Interviewer: A phenylalanine on a loop marks this site on the copper resistance protein CopC from Acidisoma.

The target sequence is MTIRIAAAAFAATLAFSTGAFAHAYPQTESPAKGSTIATAPTTLWIEFDDELEPAFTGMTVTDSMGMRMDSGKATVSSTDAHHLSIGLKPLAAGTYTVTWHATDTDTHKTHGSYTFTITQ

The starting 65-residue minibinder is DEEVFELYFGLKAFAKAGNKKAQKILKKLKKVFKKYNLDDPEDLKALLKEIAPLKKQFLKVLAEQ

A model of the two together, with the target as the first chain:
């Protein structure tokens, strides 16, 4: 990671002009992005393509009415810093939205959303 | 929250550079993070109160540089 400066007034900000361009994005998910599944899961996870800062990474799961269906706090695994998981309330048939935000260890913030559908 | 973000990454940088006071403050901050869910507004409110003395300690570290 490298950083640059344009003038003396920017000396404190020089280090931020060049750096790592890696950003944490979901690589795989369970349930998979856009999938339709028959059995409601009790846990949702996302495996990211970069290491996560746990305190500044999270997600929520909402039903089609916008109601929170996760059990609260998402957790980054202590043995795999790419793995974010969250517990789920009992899910009825329907479409659910996963909304996530991530911060990698190089301070880059990312966010996104995707859905999955339960038929049963 | 930018205030919590800046405190954490500022401390992390000074600790990595070997600053012993920053290392101790960072350990305390990490314990506070374990107590609270930053995505919960009430927890964030409580967290901000609990980290205020750590922010003051870090400001003293910065003033000594």
């Amino acid at each position: 990671m490298t950083i640059r400066i344009a003038a003396a007034a920017f000396a404190a900000t020089l280090a931020f002009s060049t750096g790592a361009f890696a950003h944490a994005y979901p690589q795989t998910e369970s349930p998979a992005k856009g999938s339709t599944i028959a059995t409601a899961p009790t846990t949702l996870w996302i495996e990211f393509d970069d290491e996560l800062e746990p305190a500044f990474t999270g997600m929520t799961v909402t039903d089609s009415m916008g109601m929170r269906m996760d059990s609260g706090k998402a957790t980054v695994s202590s043995t795999d810093a790419h793995h974010l998981s969250i517990g789920l309330k009992p899910l009825a048939a329907g479409t659910y939205t996963v909304t996530w935000h991530a911060t990698d260890t190089d301070t880059h913030k990312t966010h996104g959303s995707y859905t999955f559908t339960i038929t049963q | 929250d930018e205030e919590v973000f800046e405190l954490y990454f500022g401390l992390k940088a000074f600790a990595k550079a070997g600053n012993k006071k920053a290392q101790k403050i960072l350990k305390k901050l990490k314990k506070v993070f374990k107590k609270y869910n930053l995505d919960d507004p009430e927890d964030l409110k409580a967290l901000l109160k609990e980290i205020a003395p750590l922010k003051k300690q870090f400001l003293k570290v910065l003033a000594e540089q």

How does the binder meet that ring?

Designer: It surrounds target F56 with V4, F5, Y8 and F9 from helix 1, F33 from helix 2 and L38 from the following loop. Binder Y8 and K12 also make polar contacts with target E53. Every structure and effect here is a model's prediction, untested by experiment.

Interviewer: With that as the baseline, is the combination of F5E, F9N and D39V deleterious to binding?

Designer: Yes, it is predicted to be severely deleterious. Binder F5 and F9 cover target F56 and T107, while loop residue D39 hydrogen-bonds to target H101. The mutant cannot be placed reliably. Losing two rings and a polar contact could explain that, but the three effects cannot be separated.

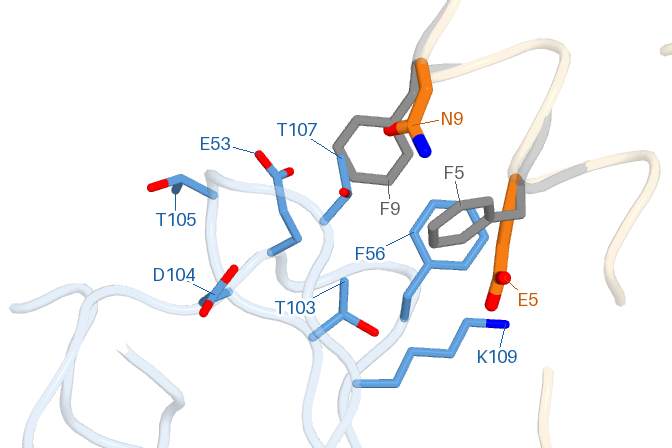
F5E and F9N are laid onto the baseline pose near target E53, F56, T103, T107 and K109, with old side chains gray, new ones orange and target residues blue. Only one of the repeated predictions is pictured each time, with dashes for its possible hydrogen bonds; the text follows the consensus of the predictions, so the two can differ.

Interviewer: Would F5H be a step backward?

Designer: No, the prediction is more like standing still. Histidine keeps the contacts with target F56 and K109 but loses T107. Elsewhere, binder D39 gains target T60 and binder L38 leaves F56. A smaller, more polar ring seems tolerable, though the baseline keeps F5.

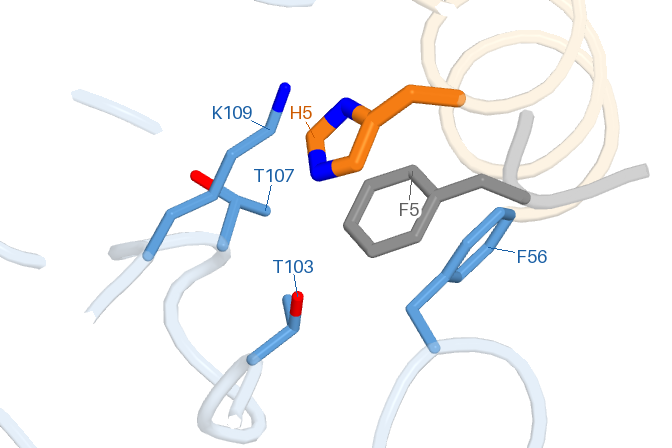
F5H is shown with target F56, T103, T107 and K109.

Interviewer: Verdict on N37I, L38Y and D39Q together?

Designer: Detrimental, in the model. These loop residues originally touch target K73, F56 and H101, respectively. The mutant has no dependable pose, so I cannot say which replacement does the harm.

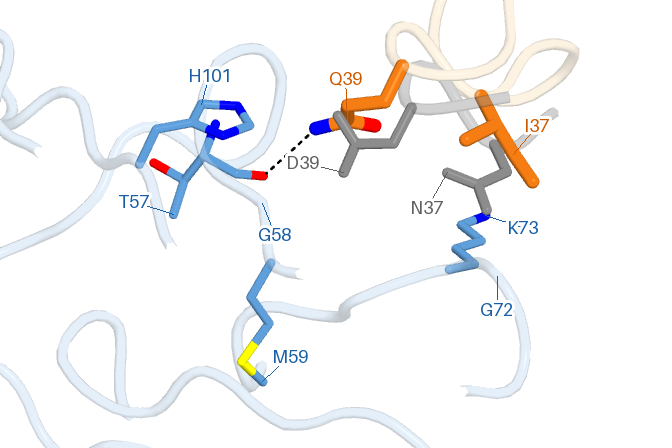
D39Q and N37I are shown with target T57, G58, M59, G72, K73 and H101.

Interviewer: Is binding diminished in the K34A mutant?

Designer: No, predicted binding is undiminished. Lysine and alanine at this helix 2 position both only graze target K73, so the long charged side chain appears dispensable. The baseline stays.

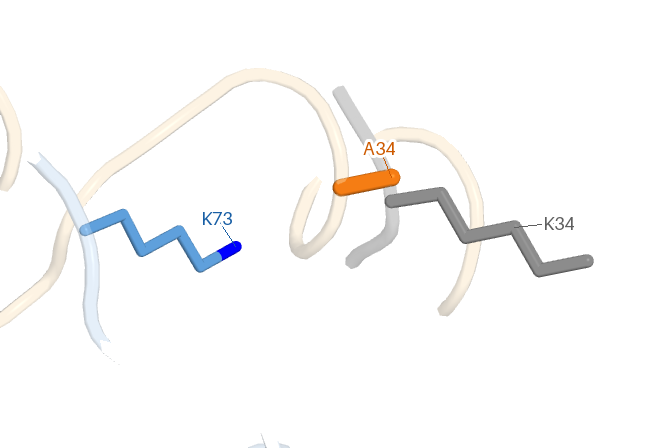
K34A is shown beside target K73.

Interviewer: Briefly: G10S with Q57E, and binding?

Designer: No appreciable effect is predicted. These positions, in helices 1 and 3, make no lasting target contact before or after. Binder D39 picks up contacts with target T60 and R68 without evident benefit, and neither mutation is kept.

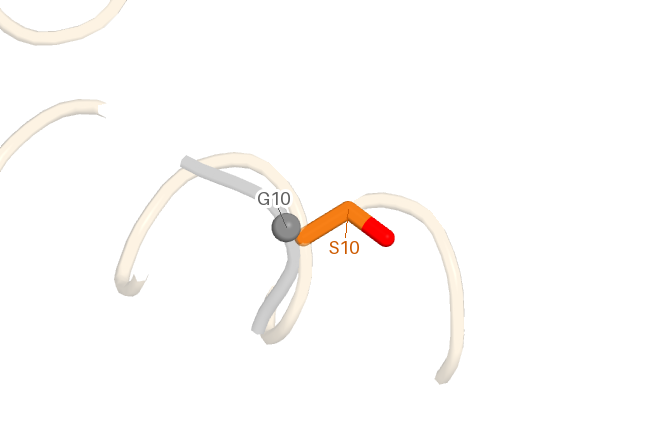
G10S is shown with no target residue close enough to draw.

Interviewer: Is L38Q deleterious to binding?

Designer: No, it is predicted to be advantageous. Leucine in the binder's loop rests against target F56, whereas glutamine hydrogen-bonds to the backbone of target A55. Binder D39 also gains packing against target T60 and a backbone hydrogen bond to R68. Those two contacts appear in the previous, neutral mutant too, so the likelier explanation is the amide, which can satisfy a backbone polar group as leucine cannot. Q38 joins the baseline.

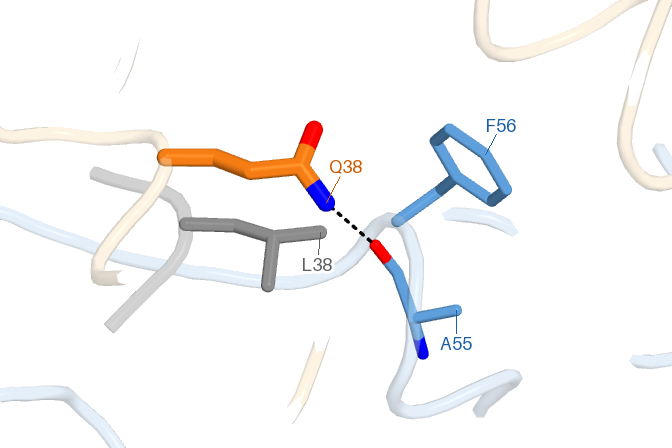
L38Q is shown with target A55 and F56.

Interviewer: Would F33H be a step backward?

Designer: Yes, modelled binding worsens. Phenylalanine in helix 2 lies against target A55 and F56 and makes a backbone hydrogen bond to K73. Histidine keeps the packing and bonds to the A55 backbone, but the K73 bond goes. The trade seems unfavorable in this setting, and F33 stays.

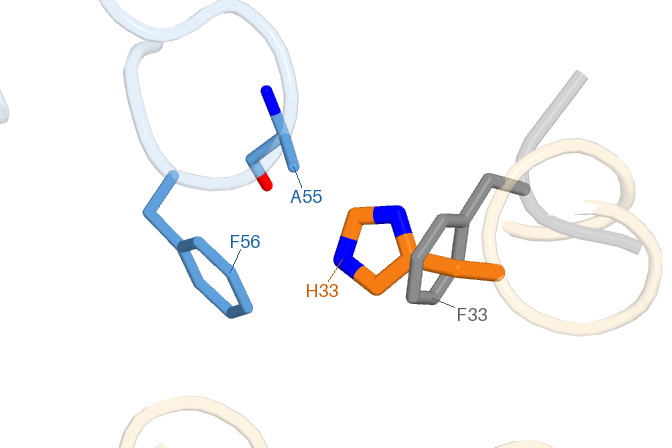
F33H is shown with target A55 and F56.

Interviewer: Verdict on E6Q?

Designer: Neutral, by prediction. Neither side chain at this helix 1 position holds a steady contact with the target, so the charge probably matters little. The baseline keeps E6.

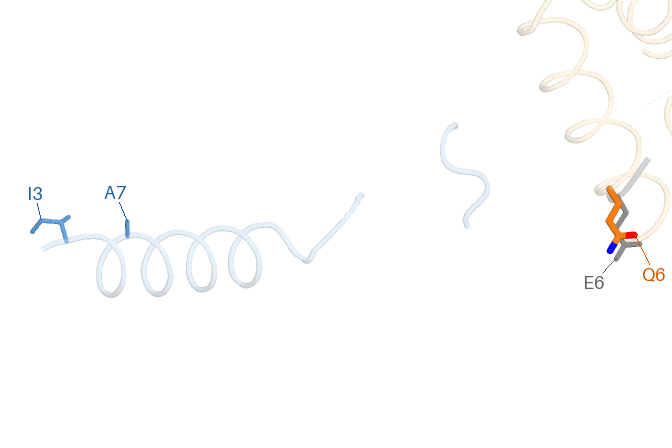
E6Q is shown with target I3 and A7.

Interviewer: Is binding diminished in the mutant with V4A and F33H?

Designer: No, predicted binding is greatly enhanced, and both enter the baseline. Alanine in helix 1 still touches target F56, and histidine retains the A55 and F56 packing, this time with the backbone bond to K73. Binder F5 gains target T103, binder K34 makes a backbone hydrogen bond to K73, and binder Q38 bonds to the backbone of target T57.

Since F33H alone is unfavorable, V4A makes the difference when histidine is present. Perhaps the smaller side chain lets the binder settle more closely around F56. What alanine does without the histidine is unknown.

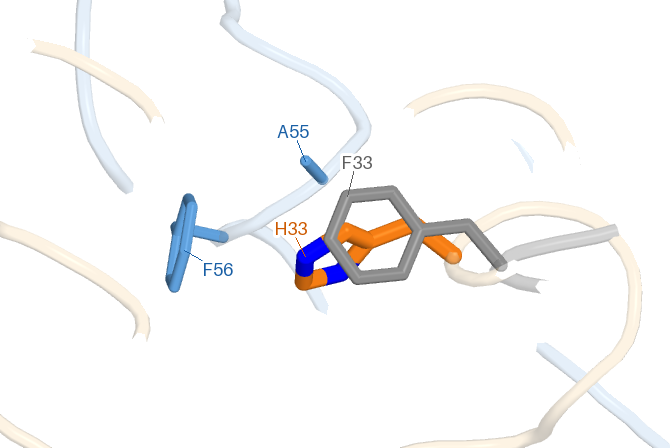
F33H, here accompanying V4A, is shown with target A55 and F56.

Interviewer: Briefly: E6L with H33V, and binding?

Designer: The pair sharply impairs it in the model. Binder position 6 still has no steady contact. Valine at 33 keeps target A55 and K73 but loses F56, and binder Q38 loses its bond to target T57. I suspect valine is too short to replace the ring, although E6L may contribute.

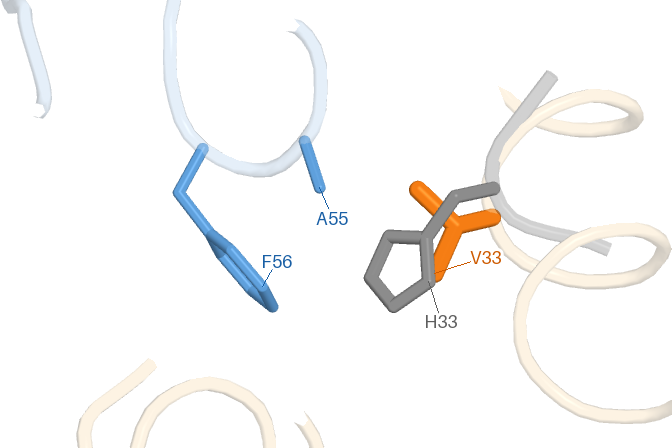
H33V is shown with target A55 and F56.

Interviewer: Is the combination of L7F, F14I and K55L deleterious?

Designer: No, it is computed to be neutral. The two helix 1 positions have no stable target contact either way. The new leucine in helix 3 meets target I3 and the pose shifts, but the added hydrophobic contact brings no net gain. None is kept.

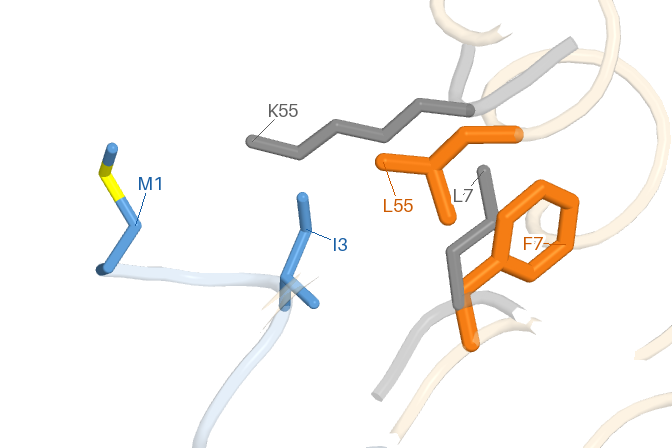
K55L and L7F are shown with target M1 and I3.

Interviewer: Would E3G, L11T and L44K together be a step backward?

Designer: No, a predicted step forward, and all three join the baseline. Positions 3 and 11 lie in helix 1 and position 44 in helix 3. None contacts the target consistently before or after, so the contacts do not explain the gain, and no single mutation can take the credit.

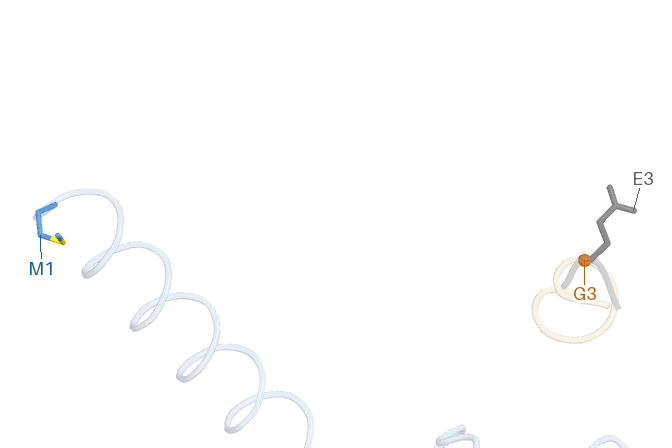
E3G is shown near target M1.

Interviewer: Verdict on F9Y?

Designer: Neutral, in the model. Binder F9 sits against target E53, F56, T103 and T107. Tyrosine keeps only F56 and T107, and binder A4 loses touch with F56. An aromatic ring across those two target residues may be enough. F9 stays.

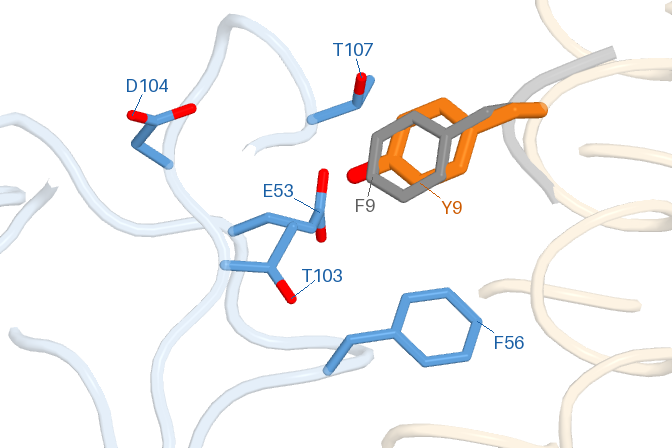
F9Y is shown with target E53, F56, T103, D104 and T107.

Interviewer: Is binding diminished with H33F, N37D and Q38L?

Designer: Yes, predicted binding is diminished. Phenylalanine keeps the packing but lacks the bond that H33 now makes to the target A55 backbone. Leucine gives up Q38's bonds to the A55 and T57 backbones and its contact with target H101, and binder K34 loses its bond to target K73. Aspartate adds a salt bridge to target R68 and a bond to the K73 backbone, apparently too little to compensate.

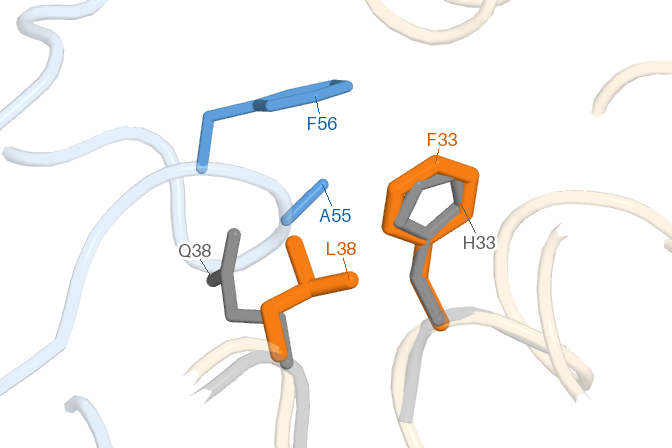
H33F and Q38L are shown with target A55 and F56, the old binder laid onto the new pose.

Interviewer: Briefly: H33F with N37E, and binding?

Designer: The pair is expected to impair it greatly. Position 33 again loses its bond to target A55. Glutamate forms a salt bridge with target R68 and contacts G72 and K73, but it also approaches the negative charge of target D70. Binder Q38 loses target T57 and H101, and binder D39 loses a bond the baseline makes to the target M59 backbone. Repulsion and a disturbed loop are plausible causes, though neither mutation is isolated.

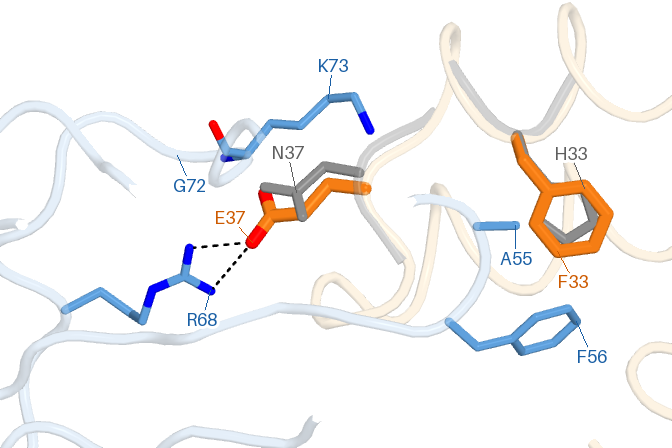
H33F and N37E are shown with target A55, F56, R68, G72 and K73.

Interviewer: Is F9L deleterious to binding?

Designer: Yes, it is predicted to be deleterious. Leucine holds only target T107, giving up E53, F56 and T103. As tyrosine is tolerated here, the position seems to need the reach and flat face of an aromatic ring, which a smaller hydrophobic side chain cannot supply.

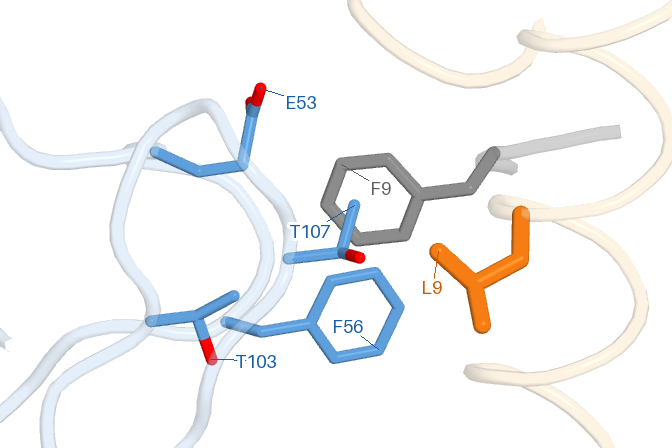
F9L is shown with target E53, F56, T103 and T107.

Interviewer: Would A4Y with H33L be a step backward?

Designer: Yes, modelled binding worsens greatly. Both new side chains still touch target F56, but leucine cannot hydrogen-bond to the A55 backbone. Binder Q38 and D39 also lose their bonds to target T57 and M59. The bulky tyrosine may hold the binder away, the missing histidine may loosen the loop, or both.

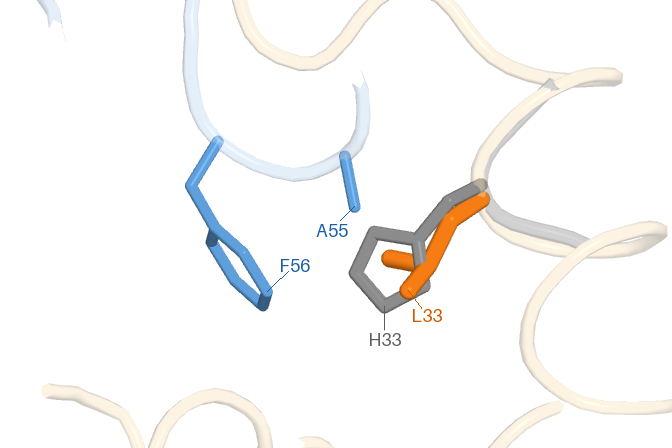
H33L is shown with target A55 and F56.

Interviewer: Verdict on F5Y with N37Q?

Designer: Strongly detrimental, by prediction. Tyrosine keeps target F56 and K109 but exchanges packing on T103 and T107 for a bond to the T107 backbone. Glutamine touches target G72 as well as K73. Meanwhile, binder H33 and Y36 lose their backbone bonds to K73, and binder D39 loses its bond to target M59. Either larger side chain might be unsettling that network.

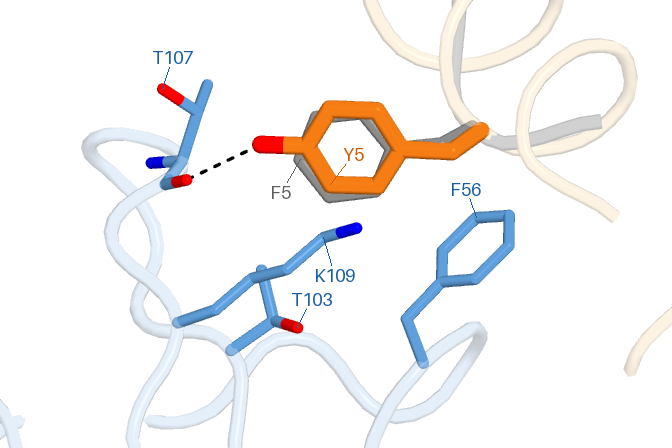
F5Y is shown with target F56, T103, T107 and K109.

Interviewer: Which design ranks best overall?

Designer: The one carrying E3G, V4A, L11T, F33H, L38Q and L44K. It is predicted to bind far better than the start, and its interface is modelled with confidence.

Its sequence is DEGAFELYFGTKAFAKAGNKKAQKILKKLKKVHKKYNQDDPEDKKALLKEIAPLKKQFLKVLAEQ

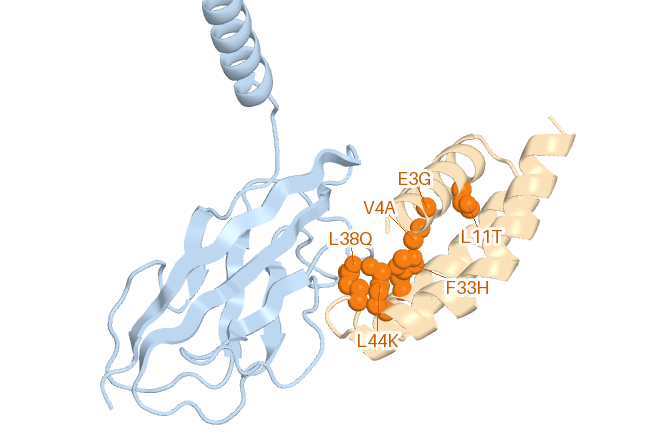
The final complex is shown with the target pale blue, the binder pale orange and side chains that differ from the start as orange spheres.

Interviewer: What does this target want from a binder?

Designer: The predictions favor aromatic rings around target F56, supplied by binder F5, Y8 and F9, with F5 and F9 also covering T103 and T107. Histidine at 5 or tyrosine at 9 is tolerated. Binder Y8 and K12 pair with target E53, though no mutant probes them. A small alanine at 4 is favored together with histidine at 33, which offers both packing and a hydrogen bond.

In the binder's loop, they favor polar side chains that reach the target's backbone: Q38 for A55 and T57, and D39 for M59 as well as the H101 side chain. Binder N37 rests against target K73, which also takes backbone bonds from binder positions 33, 34 and 36.

They disfavor leucine at 9 or 38, and histidine at 33 while valine remains at 4. Every mutant replacing N37, D39 or H33 also fares worse, although always with other mutations present. A new salt bridge or hydrogen bond is best judged alongside the contacts lost around it.